Client: The site on my target, a DUF3024 domain-containing protein from Actinomycetes, features an arginine on a strand, with several histidines nearby. My binder is an antibody Fv.

The target: MGGVLLPETDLRRIAAYCGEKWPVRFADEVRAEHHVRGRHVTICETRAPWDGEGDWTHQPLAQLRYVPEERRWTLHWPDRNSRWHEYREGTVFSGSAAELLAEIDEDPTSIFWG

The starting design: VH: EVKLEESGGGLVQPGGSMKLSCAASGFNVGSVFIDWVRQSPEKGLEWVAEIDPESDGDAIHYAESVKGRFTVSRDDSKSSVYLQMNSLRAEDTGIYYCSGMDMIYWGQGTLVTVSA VL: QVVLTQSPGIMSASPGEKVTITCSASSSLNNIYWFQQKPGTSPKLWIYSTSNLHSGVPARFRGSGSGTSYSLTISRMEAEDAATYYCQQQSDLPLTFGGGTKLEIK

A model of the two together, with the target as the first chain:
Amino acid sequence: MGGVLLPETDLRRIAAYCGEKWPVRFADEVRAEHHVRGRHVTICETRAPWDGEGDWTHQPLAQLRYVPEERRWTLHWPDRNSRWHEYREGTVFSGSAAELLAEIDEDPTSIFWG
Amino acid sequence: EVKLEESGGGLVQPGGSMKLSCAASGFNVGSVFIDWVRQSPEKGLEWVAEIDPESDGDAIHYAESVKGRFTVSRDDSKSSVYLQMNSLRAEDTGIYYCSGMDMIYWGQGTLVTVSA
Amino acid sequence: QVVLTQSPGIMSASPGEKVTITCSASSSLNNIYWFQQKPGTSPKLWIYSTSNLHSGVPARFRGSGSGTSYSLTISRMEAEDAATYYCQQQSDLPLTFGGGTKLEIK
Repeated sequence: MGGVLLPETDLRRIAAYCGEKWPVRFADEVRAEHHVRGRHVTICETRAPWDGEGDWTHQPLAQLRYVPEERRWTLHWPDRNSRWHEYREGTVFSGSAAELLAEIDEDPTSIFWG
Repeated sequence: EVKLEESGGGLVQPGGSMKLSCAASGFNVGSVFIDWVRQSPEKGLEWVAEIDPESDGDAIHYAESVKGRFTVSRDDSKSSVYLQMNSLRAEDTGIYYCSGMDMIYWGQGTLVTVSA
Repeated sequence: QVVLTQSPGIMSASPGEKVTITCSASSSLNNIYWFQQKPGTSPKLWIYSTSNLHSGVPARFRGSGSGTSYSLTISRMEAEDAATYYCQQQSDLPLTFGGGTKLEIK
């Protein structure tokens, strides 16, 4: 995790995707968040506590990892044990943030949103 | 539900050693960054160390102020992360937190006091 | 390392008053994070990726900024907002926090 800045336009695209994933009328029940750590951007689904007590849950669903030397991203998915694996089974599995976000949203293998 | 709980703090003399534990539940401790962060009135919040997820090679990084004296380890079978602190100094005094999932989750903290 | 400087260190605000806390970075960052901490408790993530409210955070909070200059704003102070606020960066090792801003209610 070095001191390289991530492309601002890519970060804005990821933020916009998460912010627009669910209609505003559902914001008290479910949201998508993105969390940037070093070269990782993790997309989480968050859900309000079932009975209104306690904290919102955070379920990591996808992770984009930036490769600065190639100016491209790789995509990763969490197995049922929450271990990250590189996504290689879809139509698009590395490239621009826009391409990977489209793949996450289409979810052709049902591995991200289900 | 996700929980983190630190333990192992207490009073120790300068030059002494202490081992802190961070017990995790509700998530896979090897799949996220786990950070140790300490807090004192003089320095506020100060990052101490991290262990990277297994997918990033389990790399361990330390703040310069603790490098060579502190060691982080993770035991996946016990869902725990540890901070071994050696050659303790008065400046290491503070509340030690473990934090996970990009600092979304924090334990309650455990107090370490280094005093003669 | 990236030094984060918060201002002010301590302030008071009356209920309903607008509050602004600043965080300046010694070098350019993609994002800043804000944590809220009340006495006797752990820090809580409050604002992530500069401008996004963590789940459960009241809508009166706002984060903004880019590059080396960031801020947290409360549009109308409430008593429950009295706490210490820390900015933090997770882009470069070592991870660093600001010195904190203690916000008190008048």

How do they meet?

Consultant: That arginine, Arg37, forms salt bridges with VH Asp35 and VH Glu50. VH also reaches the target's Asn81 to Arg83, while VL covers its N-terminal segment and the strand from Glu33 to Val36. Numbering is sequential along each chain, and residues without a VH or VL label are the target's. All structures and binding effects here are computed, and none has been checked by experiment.

Client: What does VL Asp92→Leu do?

Consultant: It is expected to enhance affinity. In CDR-L3, the aspartate lies against Gly3 and hydrogen-bonds to its backbone. Leucine instead rests on Val4 and Leu5, and neighboring VL Leu93 gains a backbone hydrogen bond with Gly2. Covering these nonpolar side chains is probably worth more than the lost polar bond. This mutant becomes the template, the design on which new mutants are built and against which they are judged.

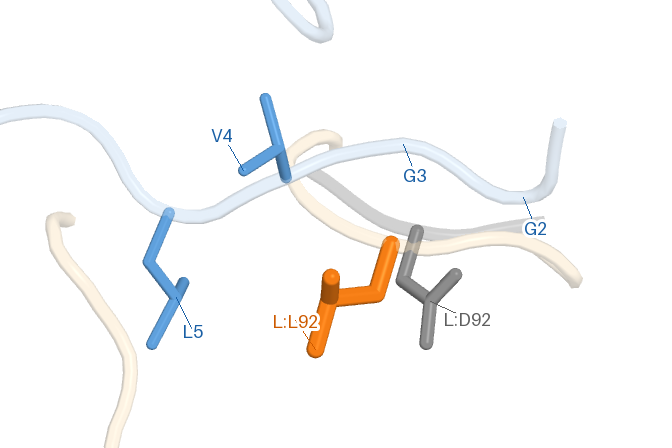
VL Asp92→Leu, with the old side chain gray, the new one orange and target residues Gly2 to Leu5 blue. Throughout, dashed lines are the polar contacts of just the one model drawn; a bond that most other predictions lack is treated as absent in the text.

Client: And VH Ser31→Asn with VH Asp35→Gly?

Consultant: That mutant is far inferior by the score. Asparagine keeps the serine's bond to the Ser82 backbone and leans on Arg83 and Trp84, but loses a backbone bond to Trp84. Glycine removes a salt bridge to Arg37, and the VL Gln90 bond with Gly38 also disappears. The missing charge partner is the likelier cause, though neither substitution is isolated.

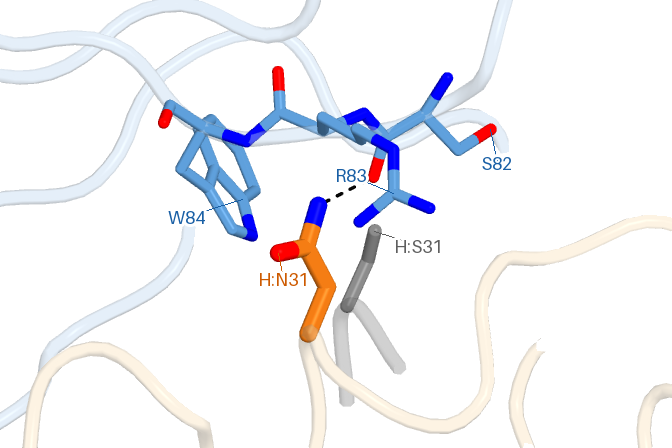
VH Ser31→Asn beside target Ser82, Arg83 and Trp84.

Client: What about VH Asp102→Asn, VL Leu29→Val and VL Asn30→Ser?

Consultant: Together they are expected to reduce affinity. VH position 102 still contacts His35, and VL position 29 remains peripheral. Serine keeps the bond to the Leu6 backbone but loses asparagine's bond to Glu8 and its packing against Leu5, Leu6 and Leu11. Either that shrinking contact or the lost VH charge could matter.

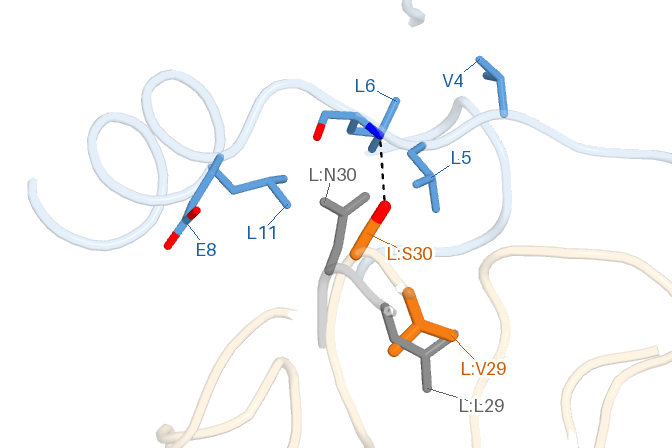
VL Asn30→Ser and VL Leu29→Val near target Leu5, Leu6, Glu8 and Leu11.

Client: How do VL Asn31→Val and VL Leu95→Ile fare?

Consultant: The pair is superior by the score and joins the template. Asparagine only grazes Val36, whereas valine settles against it, a plausible hydrophobic gain. VL position 95 hardly reaches Arg37 either way. Elsewhere, VH Asp56 gains a salt bridge with Arg65 and VL Gln90 a bond to the Val36 backbone, so the benefit may be distributed.

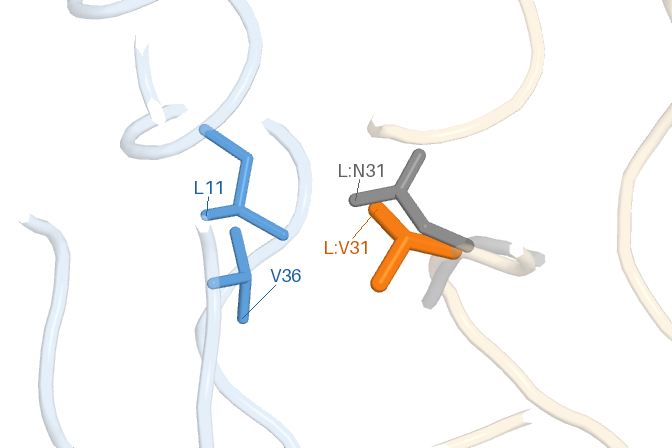
VL Asn31→Val with target Leu11 and Val36.

Client: What happens with VL Asn30→Ala alone?

Consultant: Predicted affinity is essentially unchanged, and the template keeps asparagine. Alanine gives up the Leu6 backbone bond and close contact with Glu8 and Leu11, which suggests those interactions add little net benefit.

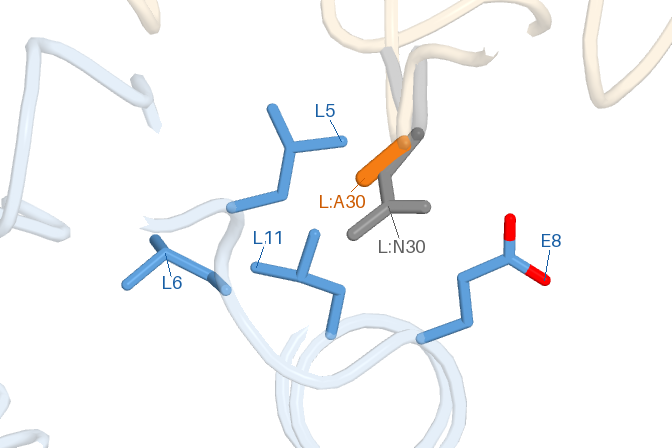
VL Asn30→Ala among target Leu5, Leu6, Glu8 and Leu11.

Client: And VH Tyr105→Arg, VL Ser55→Ile and VL Ser91→Arg?

Consultant: These are expected to reduce affinity sharply. Both arginines turn marginal contacts into backbone hydrogen bonds, to Trp56 from VH and to Gly3 and Val4 from VL. Isoleucine lies against Arg31 and Trp56 but forfeits serine's bonds to Glu33 and Thr46, while VH Met101 leaves Pro60. The new bonds apparently cannot offset the losses.

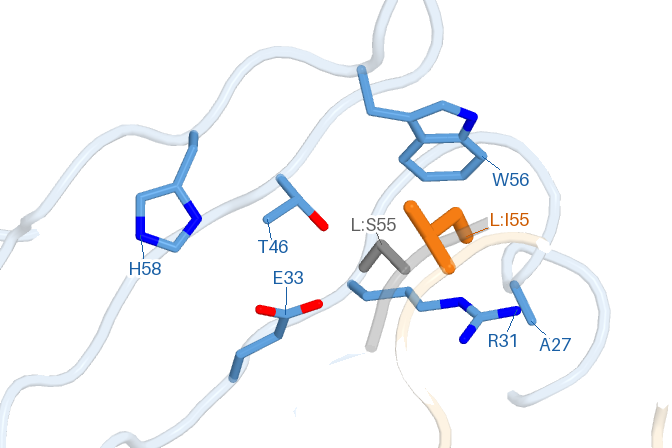
VL Ser55→Ile near target Arg31, Glu33, Thr46 and Trp56.

Client: What of VL Asn30→Arg with VL Tyr48→Arg?

Consultant: By the score, it is inferior. VL Arg30 preserves the asparagine's contacts and adds Leu5. Framework residue VL Tyr48 lies along Glu33, His34 and His35; its replacement forms a salt bridge with Glu33 and bonds to the His34 backbone, but no longer packs against either histidine. A broad aromatic face may suit this strand better than a charge.

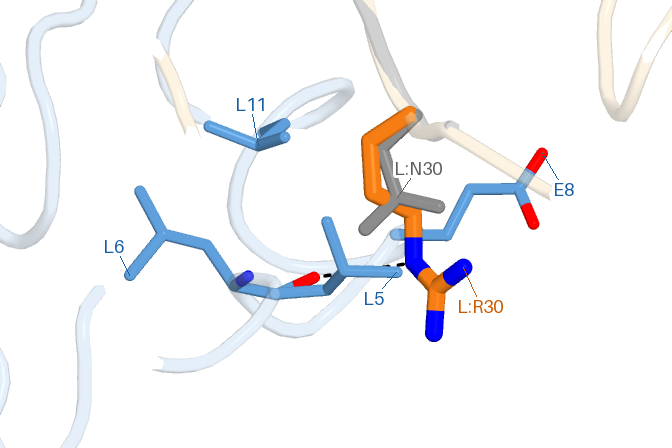
VL Asn30→Arg beside target Leu5, Leu6, Glu8 and Leu11.

Client: How about VH Asp35→Ser and VL Ser55→Val?

Consultant: This combination is expected to reduce affinity. The VH serine offers Arg37 a hydrogen bond in place of a salt bridge. Valine, like isoleucine earlier, touches Arg31 and Trp56 without bonding to Glu33 or Thr46. Both substitutions give up polar interactions, and either could be responsible.

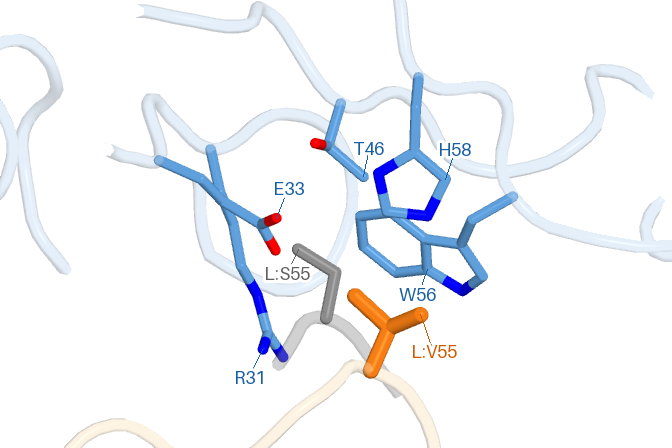
VL Ser55→Val with target Arg31, Glu33, Thr46 and Trp56.

Client: And VH Glu54→Asn, VL Ser55→Asn and VL Gln90→Asp?

Consultant: The result is markedly inferior by the score. VH position 54 loses its salt bridge to Arg83. VL Asn55 still bonds to Glu33 and Thr46, though serine's backbone bond is gone. VL Asp90 gains a salt bridge to Arg37 but drops glutamine's bonds to the Val36 and Gly38 backbones. Another acid at Arg37 seems insufficient compensation.

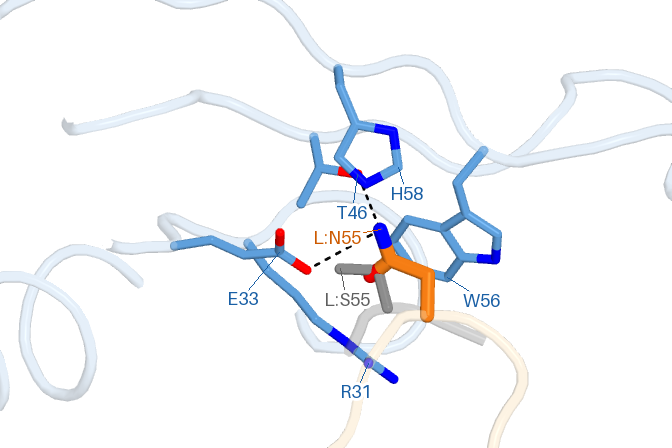
VL Ser55→Asn near target Glu33, Thr46, Trp56 and His58.

Client: What follows from VH Asp102→Asn with VL Asn30→Asp?

Consultant: Reduced affinity is expected. The VH asparagine retains His35 but loses contact with Arg37. The VL aspartate keeps the Leu6 bond and trades contact with Glu8 for Leu5, perhaps through charge repulsion. Both mutants carrying VH Asn102 fall behind, which casts suspicion on it without isolating it.

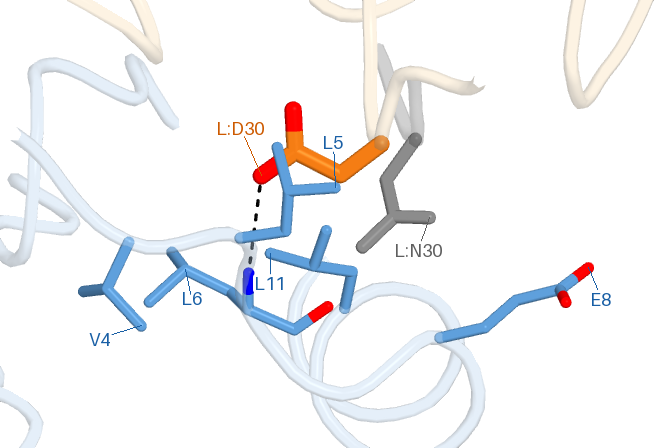
VL Asn30→Asp among target Leu5, Leu6, Glu8 and Leu11.

Client: What about VH Asn28→Asp, VL Ser91→Tyr and VL Leu92→Asp?

Consultant: They are expected to reduce affinity greatly. From previously marginal positions, VH Asp28 gains a salt bridge to Arg83 and VL Tyr91 covers Gly3 to Leu5. However, VL position 92 loses Val4 and Leu5. That reverses the first favorable substitution and probably contributes to the decline.

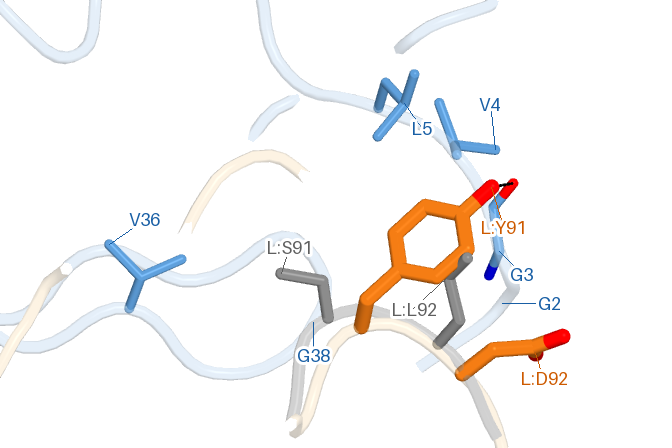
VL Ser91→Tyr and VL Leu92→Asp beside target Gly3, Val4 and Leu5.

Client: And VH Asp52→Ala, VL Leu29→Ile and VL Leu92→Phe?

Consultant: This mutant is superior by the score and becomes the template. Phenylalanine covers Gly3, Val4 and Leu5 as leucine does, possibly more fully. VL Ile29 only brushes Leu5, but nearby VL Ser28 gains contact with Leu5 and VL Asn30 a bond to the Val4 backbone. VH position 52 has no lasting target contact before or after, so the contacts cannot apportion the credit.

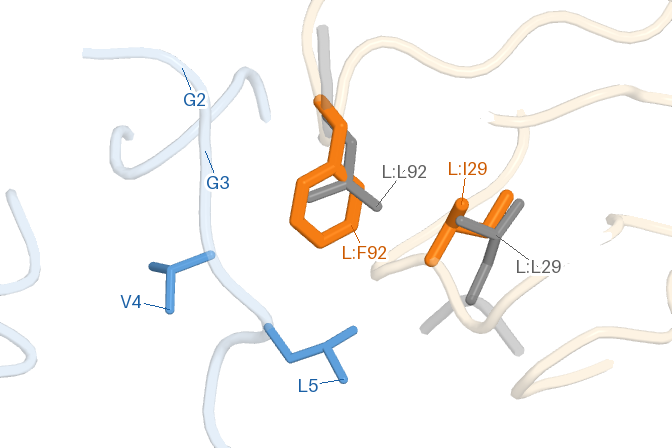
VL Leu92→Phe and VL Leu29→Ile with target Gly2 to Leu5.

Client: How do VH Ser31→Trp and VL Ser28→Val compare?

Consultant: They are inferior to the template by the score. Tryptophan spreads over Asn81 to Arg83 but loses serine's bonds to Ser82 and Trp84, and VH Asn28 loses its bond to Asn81. Valine simply maintains the Leu5 contact. The bulky ring may disturb the close approach those bonds require.

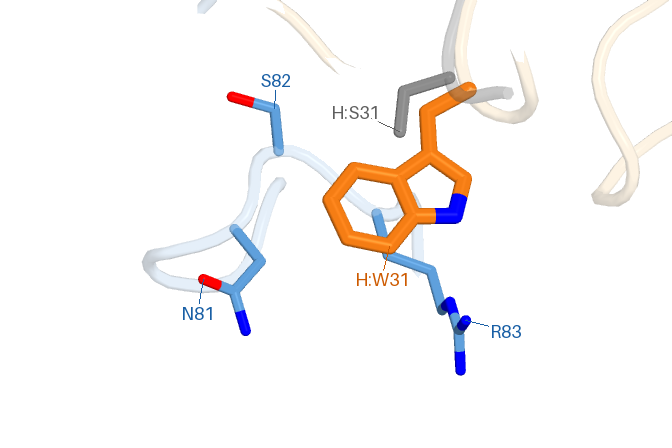
VH Ser31→Trp near target Asn81, Ser82 and Arg83.

Client: What of VH Phe33→Asp, VH Glu54→Trp and VL Ser49→Phe?

Consultant: A large reduction in affinity is expected. Aspartate adds a salt bridge to Arg37 but loses the ring's contact with His40. Tryptophan stays against Arg83 without glutamate's salt bridge. VL Phe49 adds contact with Leu11, Ala15 and Val36 while surrendering a bond to the His34 backbone. Any of these trades could be costly.

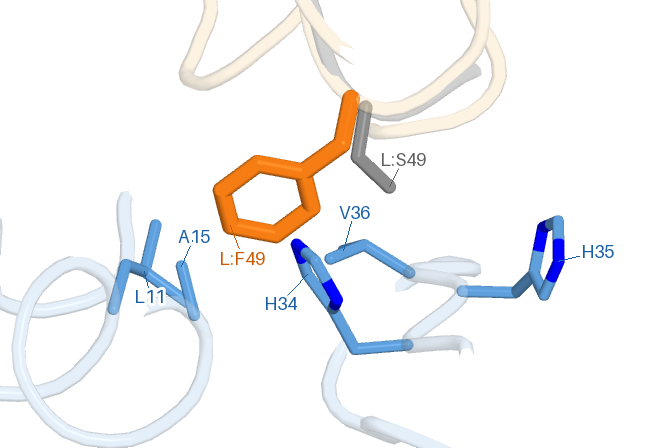
VL Ser49→Phe among target Leu11, Ala15, His34 and Val36.

Client: And VH Asp35→Tyr, VH Glu50→Gln and VL Ser91→Ile?

Consultant: By the score, that mutant is far inferior. Both salt bridges to Arg37 vanish: tyrosine scarcely reaches it, and glutamine makes no stable target contact. VL position 91 stays marginal. Leaving the arginine without these acidic partners is the most plausible explanation.

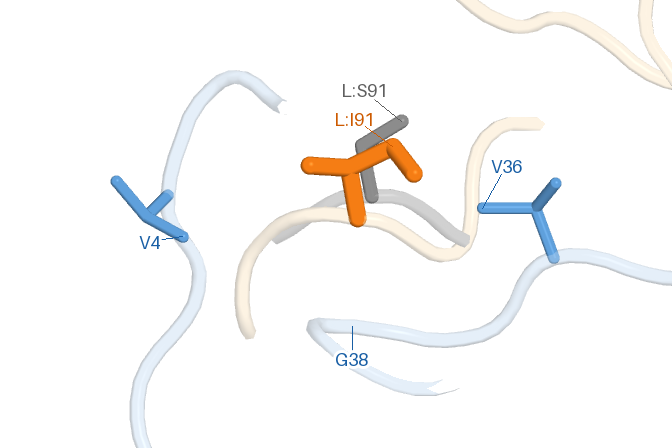
VL Ser91→Ile beside target Val4, Val36 and Gly38.

Client: Which design comes out best overall?

Consultant: The template carrying VH Asp52→Ala and, in VL, Leu29→Ile, Asn31→Val, Asp92→Phe and Leu95→Ile. It is far superior to the start by the score, and its interface is predicted with confidence.

Its sequence: VH: EVKLEESGGGLVQPGGSMKLSCAASGFNVGSVFIDWVRQSPEKGLEWVAEIAPESDGDAIHYAESVKGRFTVSRDDSKSSVYLQMNSLRAEDTGIYYCSGMDMIYWGQGTLVTVSA VL: QVVLTQSPGIMSASPGEKVTITCSASSSINVIYWFQQKPGTSPKLWIYSTSNLHSGVPARFRGSGSGTSYSLTISRMEAEDAATYYCQQQSFLPITFGGGTKLEIK

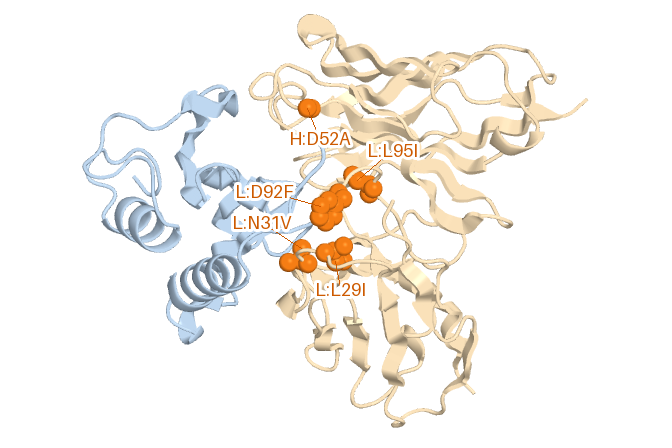
The whole final complex, with the target pale blue, the binder pale orange and side chains that differ from the start as orange spheres.

Client: So what does this target want from a binder?

Consultant: The predictions favor a sizable hydrophobic side chain, leucine or phenylalanine, at VL position 92 over Val4 and Leu5. Leucine there is the only gain traced to a single substitution. Valine at VL position 31, against Val36, probably helps too, while VL position 30 tolerates alanine.

On the less direct evidence of combined substitutions, they favor acids at VH positions 35, 50 and perhaps 102 around Arg37, and at VH position 54 facing Arg83. They also favor small serines at VH position 31 and VL position 55, glutamine at VL position 90 for its bonds to the target backbone, and the rings of VH Phe33 and VL Tyr48 against the histidines. They argue against stripping those acids, enlarging those serines, or accepting a new salt bridge at the price of existing packing and backbone hydrogen bonds.